# Interface edits in a minibinder against a Spirulina LOG family protein

The target is a LOG family protein from Spirulina.

Target sequence: MRGRVVGVMGPGAGATAADCELAGALGRAIATAGWAVLTGGRPSGVMAAVNRGAKQAGGMTIGILPGRDRTLADPNVEVVINTDLGYGRNNINVLSSDAIVACGMGLGTASEVALALKNGKAVILLGCNPKAIAFFQQYGGVQLQIAATVAEAIAQLRTLLVPSMEPLDEELDG

Starting binder: QDDKDFDKGFDRFVDPLFDDPNYLKDFEDYDEFDGLSNEEKGKFFFKRIYEILKDDGYEEEFEEQFFKN

Backbone model:
């Protein structure tokens, strides 16, 4: 059975201390659940905090970087993937995630959430302000979920990431 | 010539949606953004959100909300 990947999005340099604390706890919880964390891989804000949390709990951390230089990756990213696609690399993040958690909110994060919803991905808004929630609820349908706490986000992820039954080896029975 | 509807739409989108001025200050620093102010980066992301939602079939709803008049 293929391991599950949780994409995590959120503000960079403008992240609040509360955003980063929430992201650190989220990273620890994702790793404890046995899932990998995927981010944009930069040593900034929510990306840095969630990777640190996941690493502390012994989890897999994957970073999809916008440039060519792997030395610019956050030190807690174990698997560094360079793209040289700049902003365009975010489509890779979205498509490679089994579900996405947006921790905090800013305009860059909002564009990534919109991209995730357009690509049919489930998105959990964690710790987002009410105005951002109301905006995305107009567009997100059943793909969008709201969590106030990491525990709520993890419970939602467990429902979203229920493993598909692997195909039985049915050809033996004709 | 600049599209005044986009500037107006951006103001309508950013101020009511995000109360925190840090949303305008905090963008990942991509090479294609060299030399842009935080406001110019913000307008890039607003336009990107519009294009994504337009392609996903929400053009009329988005335009009514932010570009009306």
């Amino acid at each position: 059975m293929r391991g599950r990947v949780v994409g995590v999005m959120g503000p960079g340099a403008g992240a609040t201390a509360a955003d980063c604390e929430l992201a650190g706890a989220l990273g620890r919880a994702i790793a404890t659940a046995g899932w990998a964390v995927l981010t944009g891989g930069r040593p900034s804000g929510v990306m840095a905090a969630v990777n640190r949390g996941a690493k502390q709990a012994g989890g897999m951390t994957i970073g999809i970087l916008p440039g060519r230089d792997r030395t610019l990756a956050d030190p807690n990213v174990e698997v560094v993937i360079n793209t040289d696609l700049g902003y365009g690399r975010n489509n890779i993040n979205v498509l490679s995630s089994d579900a996405i958690v947006a921790c905090g909110m800013g305009l860059g994060t909002a564009s990534e959430v919109a991209l995730a919803l357009k690509n049919g991905k489930a998105v959990i808004l964690l710790g987002c302000n009410p105005k951002a929630i109301a905006f995305f609820q107009q567009y997100g349908g059943v793909q969008l979920q709201i969590a106030a706490t990491v525990a709520e986000a993890i419970a939602q992820l467990r429902t979203l990431l229920v493993p598909s039954m692997e195909p039985l080896d049915e050809e033996l029975d004709g | 010539q600049d599209d005044k509807d986009f500037d107006k739409g951006f103001d309508r989108f950013v101020d009511p949606l995000f109360d925190d001025p840090n949303y305008l200050k905090d963008f990942e620093d991509y090479d294609e953004f060299d030399g842009l102010s935080n406001e110019e980066k913000g307008k890039f992301f607003f336009k990107r959100i519009y294009e994504i939602l337009k392609d996903d079939g929400y053009e009329e709803e988005f335009e009514e909300q932010f570009f009306k008049n």

All structures and outcomes here are computed, with each effect inferred by comparing predicted interfaces rather than measured.

## Binder helix 1 and the central loop

When Arg12Lys is introduced, the predicted complex with the target is much weaker. Binder Arg12 has no consistent target contact, yet with lysine the binder can no longer be placed reliably. The contacts do not explain this, and the starting design remains the parent sequence.

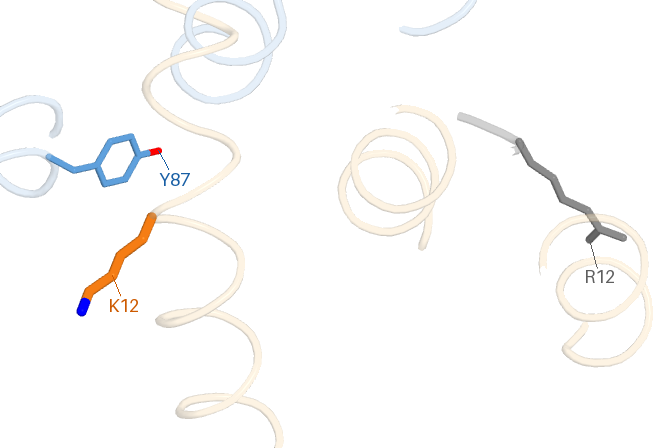
Arg12Lys near target Tyr87, overlaid on the parent pose, with the old side chain gray, the new one orange and the target blue. Here and below, any dashes link polar atoms that lie close in one sampled model; the text follows the consensus of the predictions, so the two can differ.

In the Phe13Asn and Glu32Phe variant, predicted recognition of the target is far poorer than in the parent sequence. Binder Phe13, in helix 1, rests against target Leu107 and Phe135, while loop residue Glu32 hydrogen-bonds to the backbone of target Tyr87. The variant has no dependable pose. Either a polar group in the hydrophobic patch or the missing hydrogen bond could be responsible, and both edits are dropped.

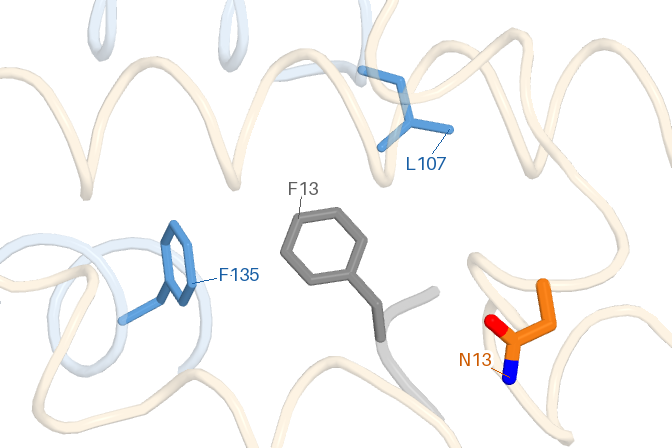
Phe13Asn with target Leu107 and Phe135, overlaid on the parent pose.

## Helix 4 and the polar loop contacts

The next edit, Tyr58His, is predicted to help binding. Both residues lie against target Tyr139 from helix 4, and elsewhere binder Leu17 loses touch with target Lys131. The smaller ring may fit this spot better, although no new contact accounts for the gain. His58 enters the parent sequence.

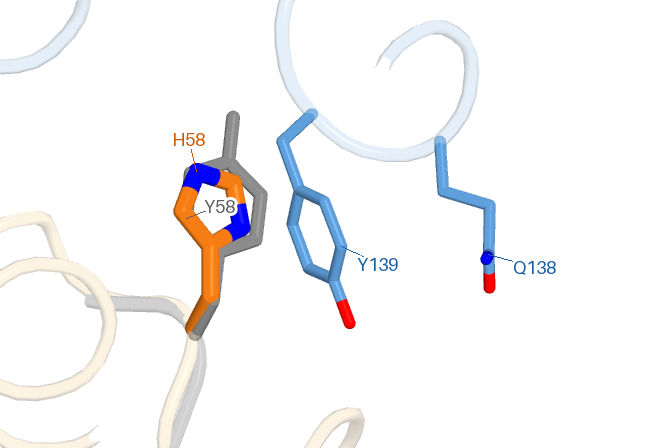
Tyr58His with target Gln138 and Tyr139.

When Asp26Trp and Ile49Met are introduced, the modelled complex is much weaker. Binder loop residue Asp26 hydrogen-bonds to the backbone of target Gly12, Ala13 and Gly14, and Ile49 in helix 3 sits on target Ala110 and Ser111. No convincing binding mode remains. Tryptophan is probably too bulky for this glycine-rich loop and cannot accept those bonds, but methionine may also contribute. Neither is kept.

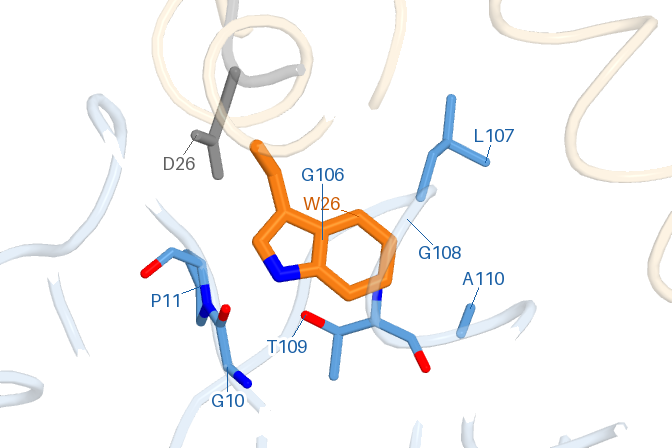
Asp26Trp with target Gly10, Pro11 and Gly106 through Ala110, overlaid on the parent pose.

In the Asp19Ile and Gln65Glu variant, computed recognition falls far below that of the parent sequence. Binder Asp19, just after helix 1, forms a salt bridge with target Lys131, whereas Gln65 in helix 4 only grazes target Gln138 and Tyr139. The variant's placement is uncertain. Isoleucine cannot form the salt bridge, which is a plausible but unisolated cause, and the pair is discarded.

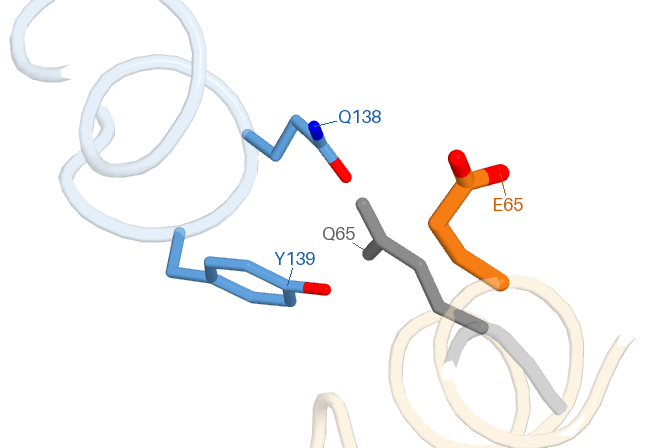
Gln65Glu with target Gln138 and Tyr139.

Tyr30Asn and Phe62Ala come next. Together they are predicted to hurt binding severely. Binder loop residue Tyr30 lies on target Pro66, Gly86 and Tyr87 and hydrogen-bonds to Arg89 and Asn90, while Phe62 in helix 4 meets target Phe135. Both edits remove an aromatic ring, and the loss of packing and reach may be why no reliable pose emerges. The parent sequence stands.

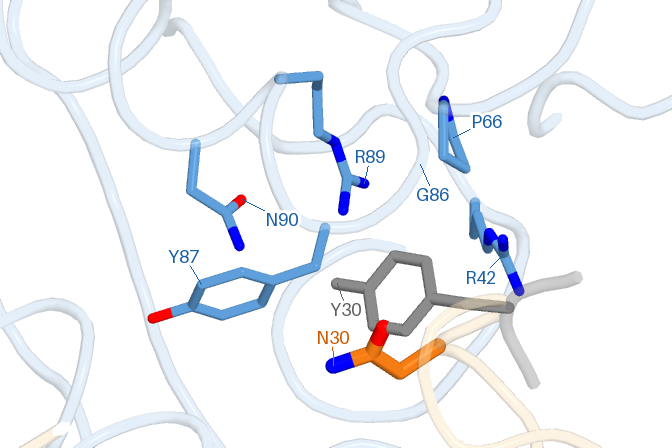
Tyr30Asn with target Arg42, Pro66, Gly86, Tyr87, Arg89 and Asn90, overlaid on the parent pose.

## The faces toward target Lys131, Tyr87 and Gly12

When Pro16Thr and Tyr23Phe are introduced, the predicted complex is tighter. In helix 1, binder Pro16 only brushes target Lys131, whereas Thr16 packs against target Phe135. In helix 2, Tyr23 makes slight contact with target Leu107 and Phe23 has no stable contact. Binder Asp15 gains a backbone hydrogen bond to Lys131, and Phe62 loses its packing on Phe135. Removing proline may let helix 1 settle against the target, though the two edits are not separated. Both are carried forward.

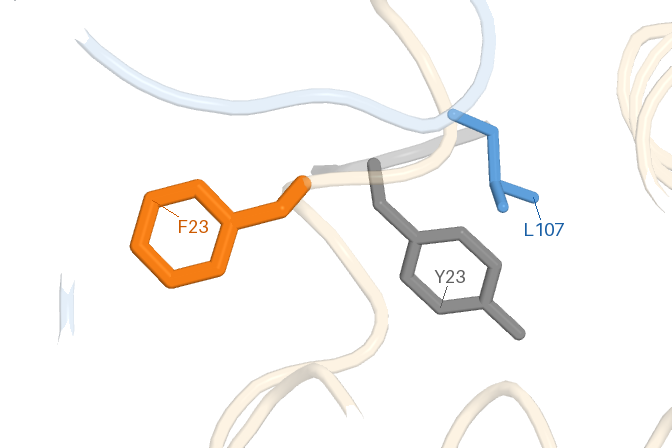
Tyr23Phe with target Leu107.

In the Phe44Leu variant, predicted recognition is far poorer than in the parent sequence. Binder Phe44, in helix 3, packs against target Tyr87, and with leucine the docking becomes uncertain. Leucine is also hydrophobic, so the result suggests that the size or flat face of the ring matters. Phe44 stays.

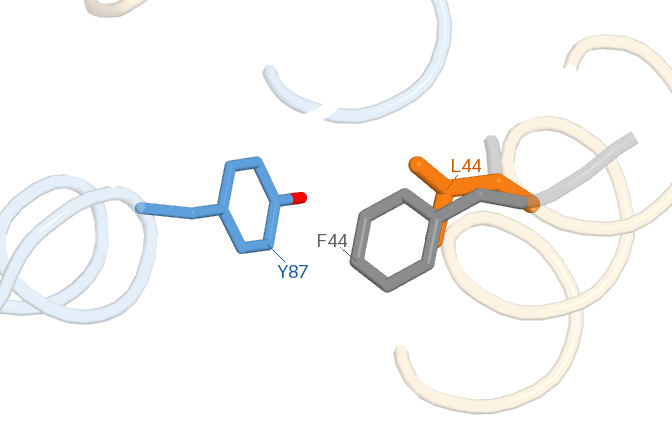
Phe44Leu with target Tyr87, overlaid on the parent pose.

The following edit is Asp26Glu, which is expected to hurt binding greatly. Binder Asp26 touches target Pro11 and hydrogen-bonds to the Gly12 backbone. Glu26 instead meets target Gly106 and bonds to the backbone of Leu107 and Gly108. Binder Phe62 regains target Phe135, but Glu28 loses its salt bridge to target Arg89, and Tyr30 leaves target Pro66 and Gly86. The extra methylene appears to redirect the carboxylate and displace the binder loop, so aspartate is retained.

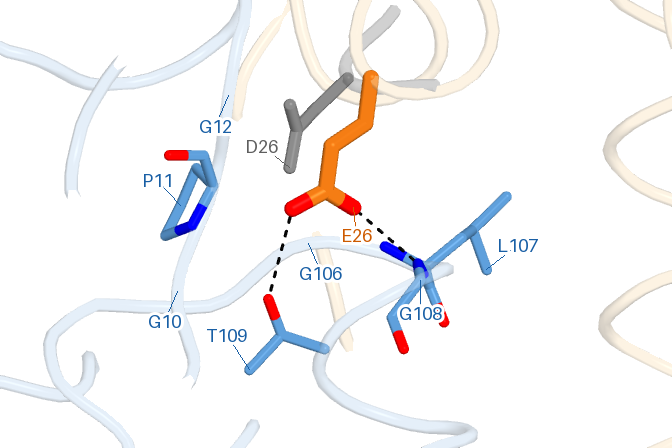
Asp26Glu with target Gly10 through Gly12 and Gly106 through Thr109.

When Asp15Gly is introduced, the computed complex is much weaker, with no well-defined pose. Binder Asp15 bonds to target Lys131 through the backbone, which glycine could in principle still do. Its flexibility may instead loosen helix 1. The edit is not adopted.

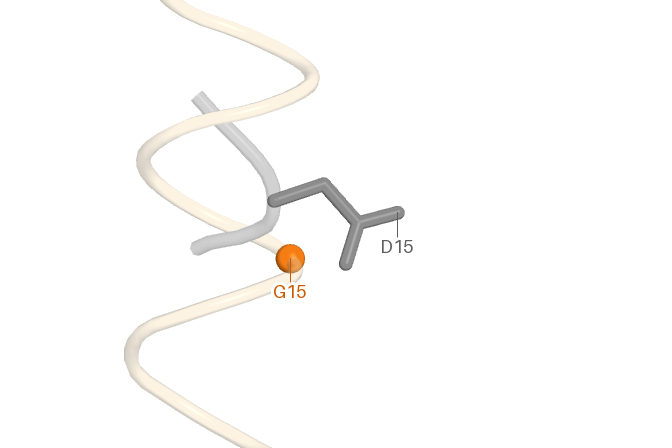
Asp15Gly, with no target residue close enough to be drawn.

## Helices 3 and 4 and the acidic loop residues

In the Leu53Tyr and Phe62Pro variant, modelled recognition is far below that of the parent sequence. Binder Leu53, in helix 3, contacts target Tyr139, and Phe62 now sits only at the fringe of target Phe135 and Tyr139. The variant cannot be positioned with confidence. Proline may break helix 4, or the tyrosine hydroxyl may fit poorly, and neither edit is kept.

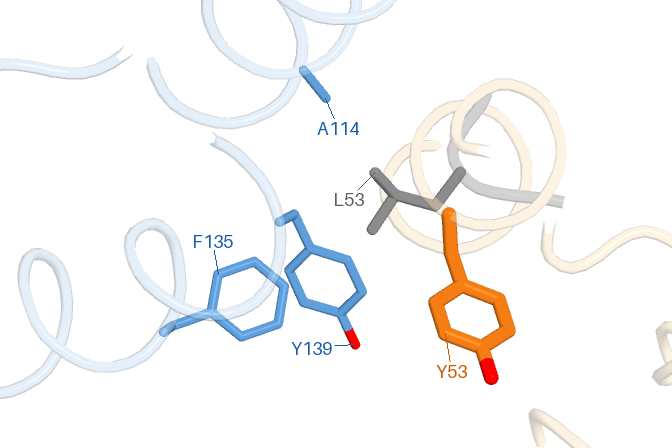
Leu53Tyr with target Ala114, Phe135 and Tyr139, overlaid on the parent pose.

The next step pairs Asp19His with Glu28Arg and is predicted to hurt binding badly. Binder Asp19 forms a salt bridge with target Lys131, while Glu28 forms one with target Arg89 and touches Arg42. No trustworthy pose survives. Both acids are lost and an arginine now faces target arginines, so charge mismatch is a likely cause. The parent sequence is unchanged.

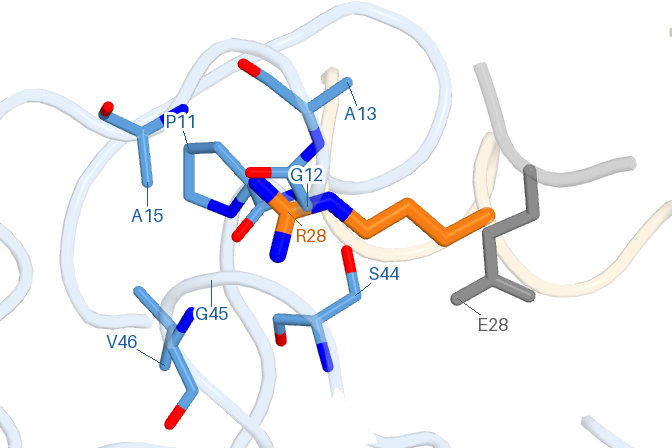
Glu28Arg with target Pro11, Gly12, Ala13, Ala15 and Ser44 through Val46, overlaid on the parent pose.

When Asp29Gln is introduced, the predicted complex is weaker. Binder Asp29 makes a backbone hydrogen bond to target Arg42, whereas Gln29 only skims target Arg42, Met47, Pro66 and Arg89. Neighboring binder Glu28 also loses its salt bridge to Arg89. Aspartate may help hold the loop against this basic patch, and it stays.

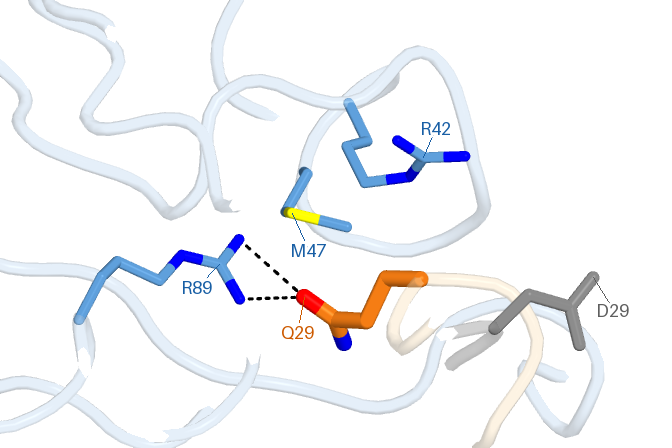
Asp29Gln with target Arg42, Met47 and Arg89.

In the Phe45Met and Leu53Phe variant, predicted recognition improves over the parent sequence. Both positions lie in binder helix 3. Met45 keeps the contacts of Phe45 with target Tyr87 and Gly108 but gives up Leu107. Phe53 reaches target Ala114 and Phe135 as well as Tyr139, which leucine already touched. Binder Gln65 gains a hydrogen bond to target Gln138, although Asp31 comes close to the like-charged target Asp84. Fuller hydrophobic packing could explain the gain, but neither edit is tested alone. Both join the parent sequence.

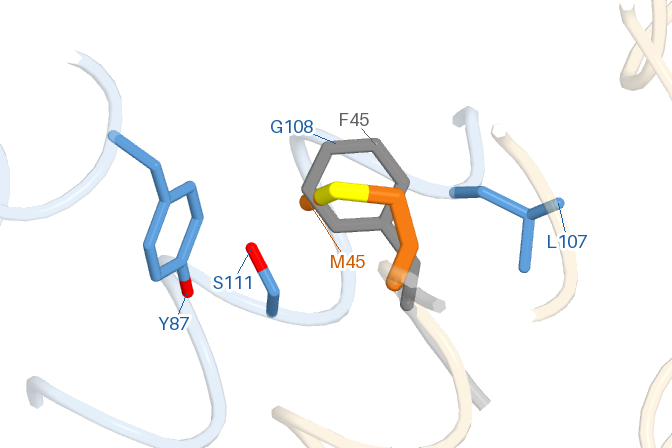
Phe45Met with target Tyr87, Leu107, Gly108 and Ser111.

Glu32Asp follows, and it is predicted to hurt binding sharply. Binder Glu32 hydrogen-bonds to the backbone of target Tyr87, and the aspartate variant yields no reliable arrangement. The charge is unchanged, so the shorter side chain probably fails to reach. Glu32 is retained.

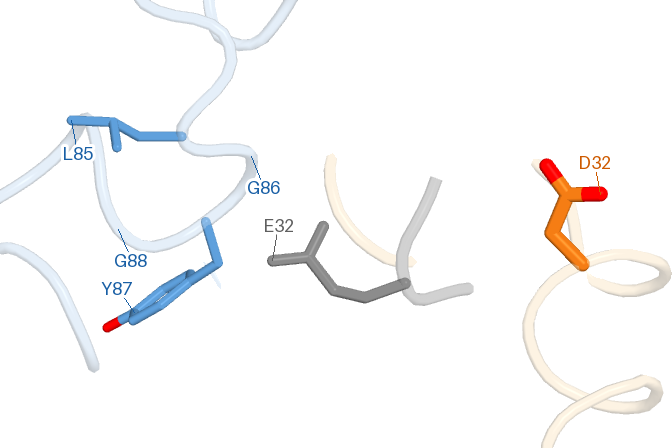
Glu32Asp with target Leu85 through Gly88, overlaid on the parent pose.

When His58Ser is introduced, the modelled complex is weaker. Serine still touches target Tyr139, but binder Asp55 loses its packing against target Lys118. Since histidine outperforms both tyrosine and serine in their respective steps, a medium-sized ring may suit this position. His58 stays.

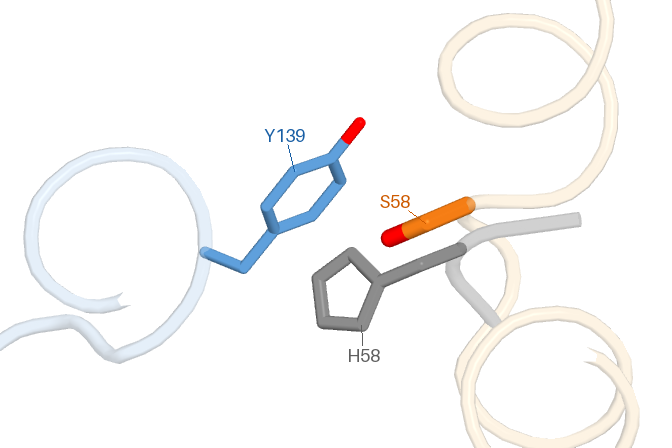
His58Ser with target Tyr139.

## The resulting interface

The best design carries Pro16Thr, Tyr23Phe, Phe45Met, Leu53Phe and Tyr58His. It has a confidently modelled interface and is predicted to bind far better than the starting design.

Final binder: QDDKDFDKGFDRFVDTLFDDPNFLKDFEDYDEFDGLSNEEKGKFMFKRIYEIFKDDGHEEEFEEQFFKN

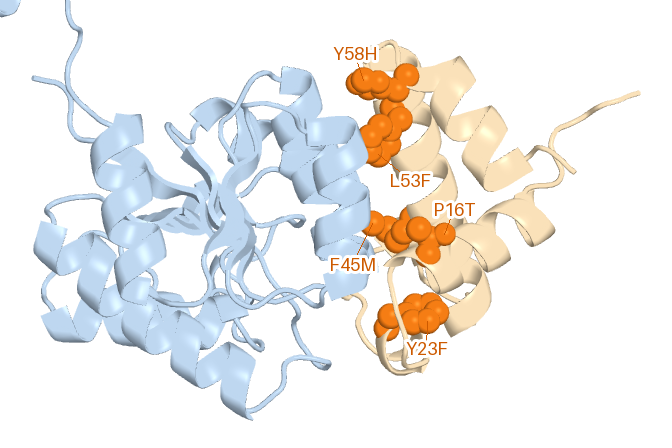
The final complex, with the target pale blue, the binder pale orange and the side chains that differ from the start as orange spheres.

The predictions favor hydrophobic cover for target Leu107, supplied by binder Phe10, Phe13, Val14, Phe18, Phe23 and Phe27. Target Phe135 and Tyr139 are met by Phe53, with Thr16 on the former and His58 on the latter. Around target Tyr87, the favored arrangement is aromatic Tyr30 and Phe44, with Met45 alongside. Support for Thr16, Phe23, Met45 and Phe53 comes only from paired edits.

The predictions also favor acids of the appropriate length: short Asp26 at the target's Gly12 loop, longer Glu32 at its Tyr87 backbone, and Asp29 beside its Arg42. Binder Asp19, Glu28 and Asp55 pair with target Lys131, Arg89 and Lys118, respectively. The changes to avoid are removing these acids or altering their reach, shrinking the rings at binder positions 44 and 58, and placing glycine at position 15. Even conservative swaps can be costly in the models, including lysine for binder Arg12, which has no lasting contact with the target.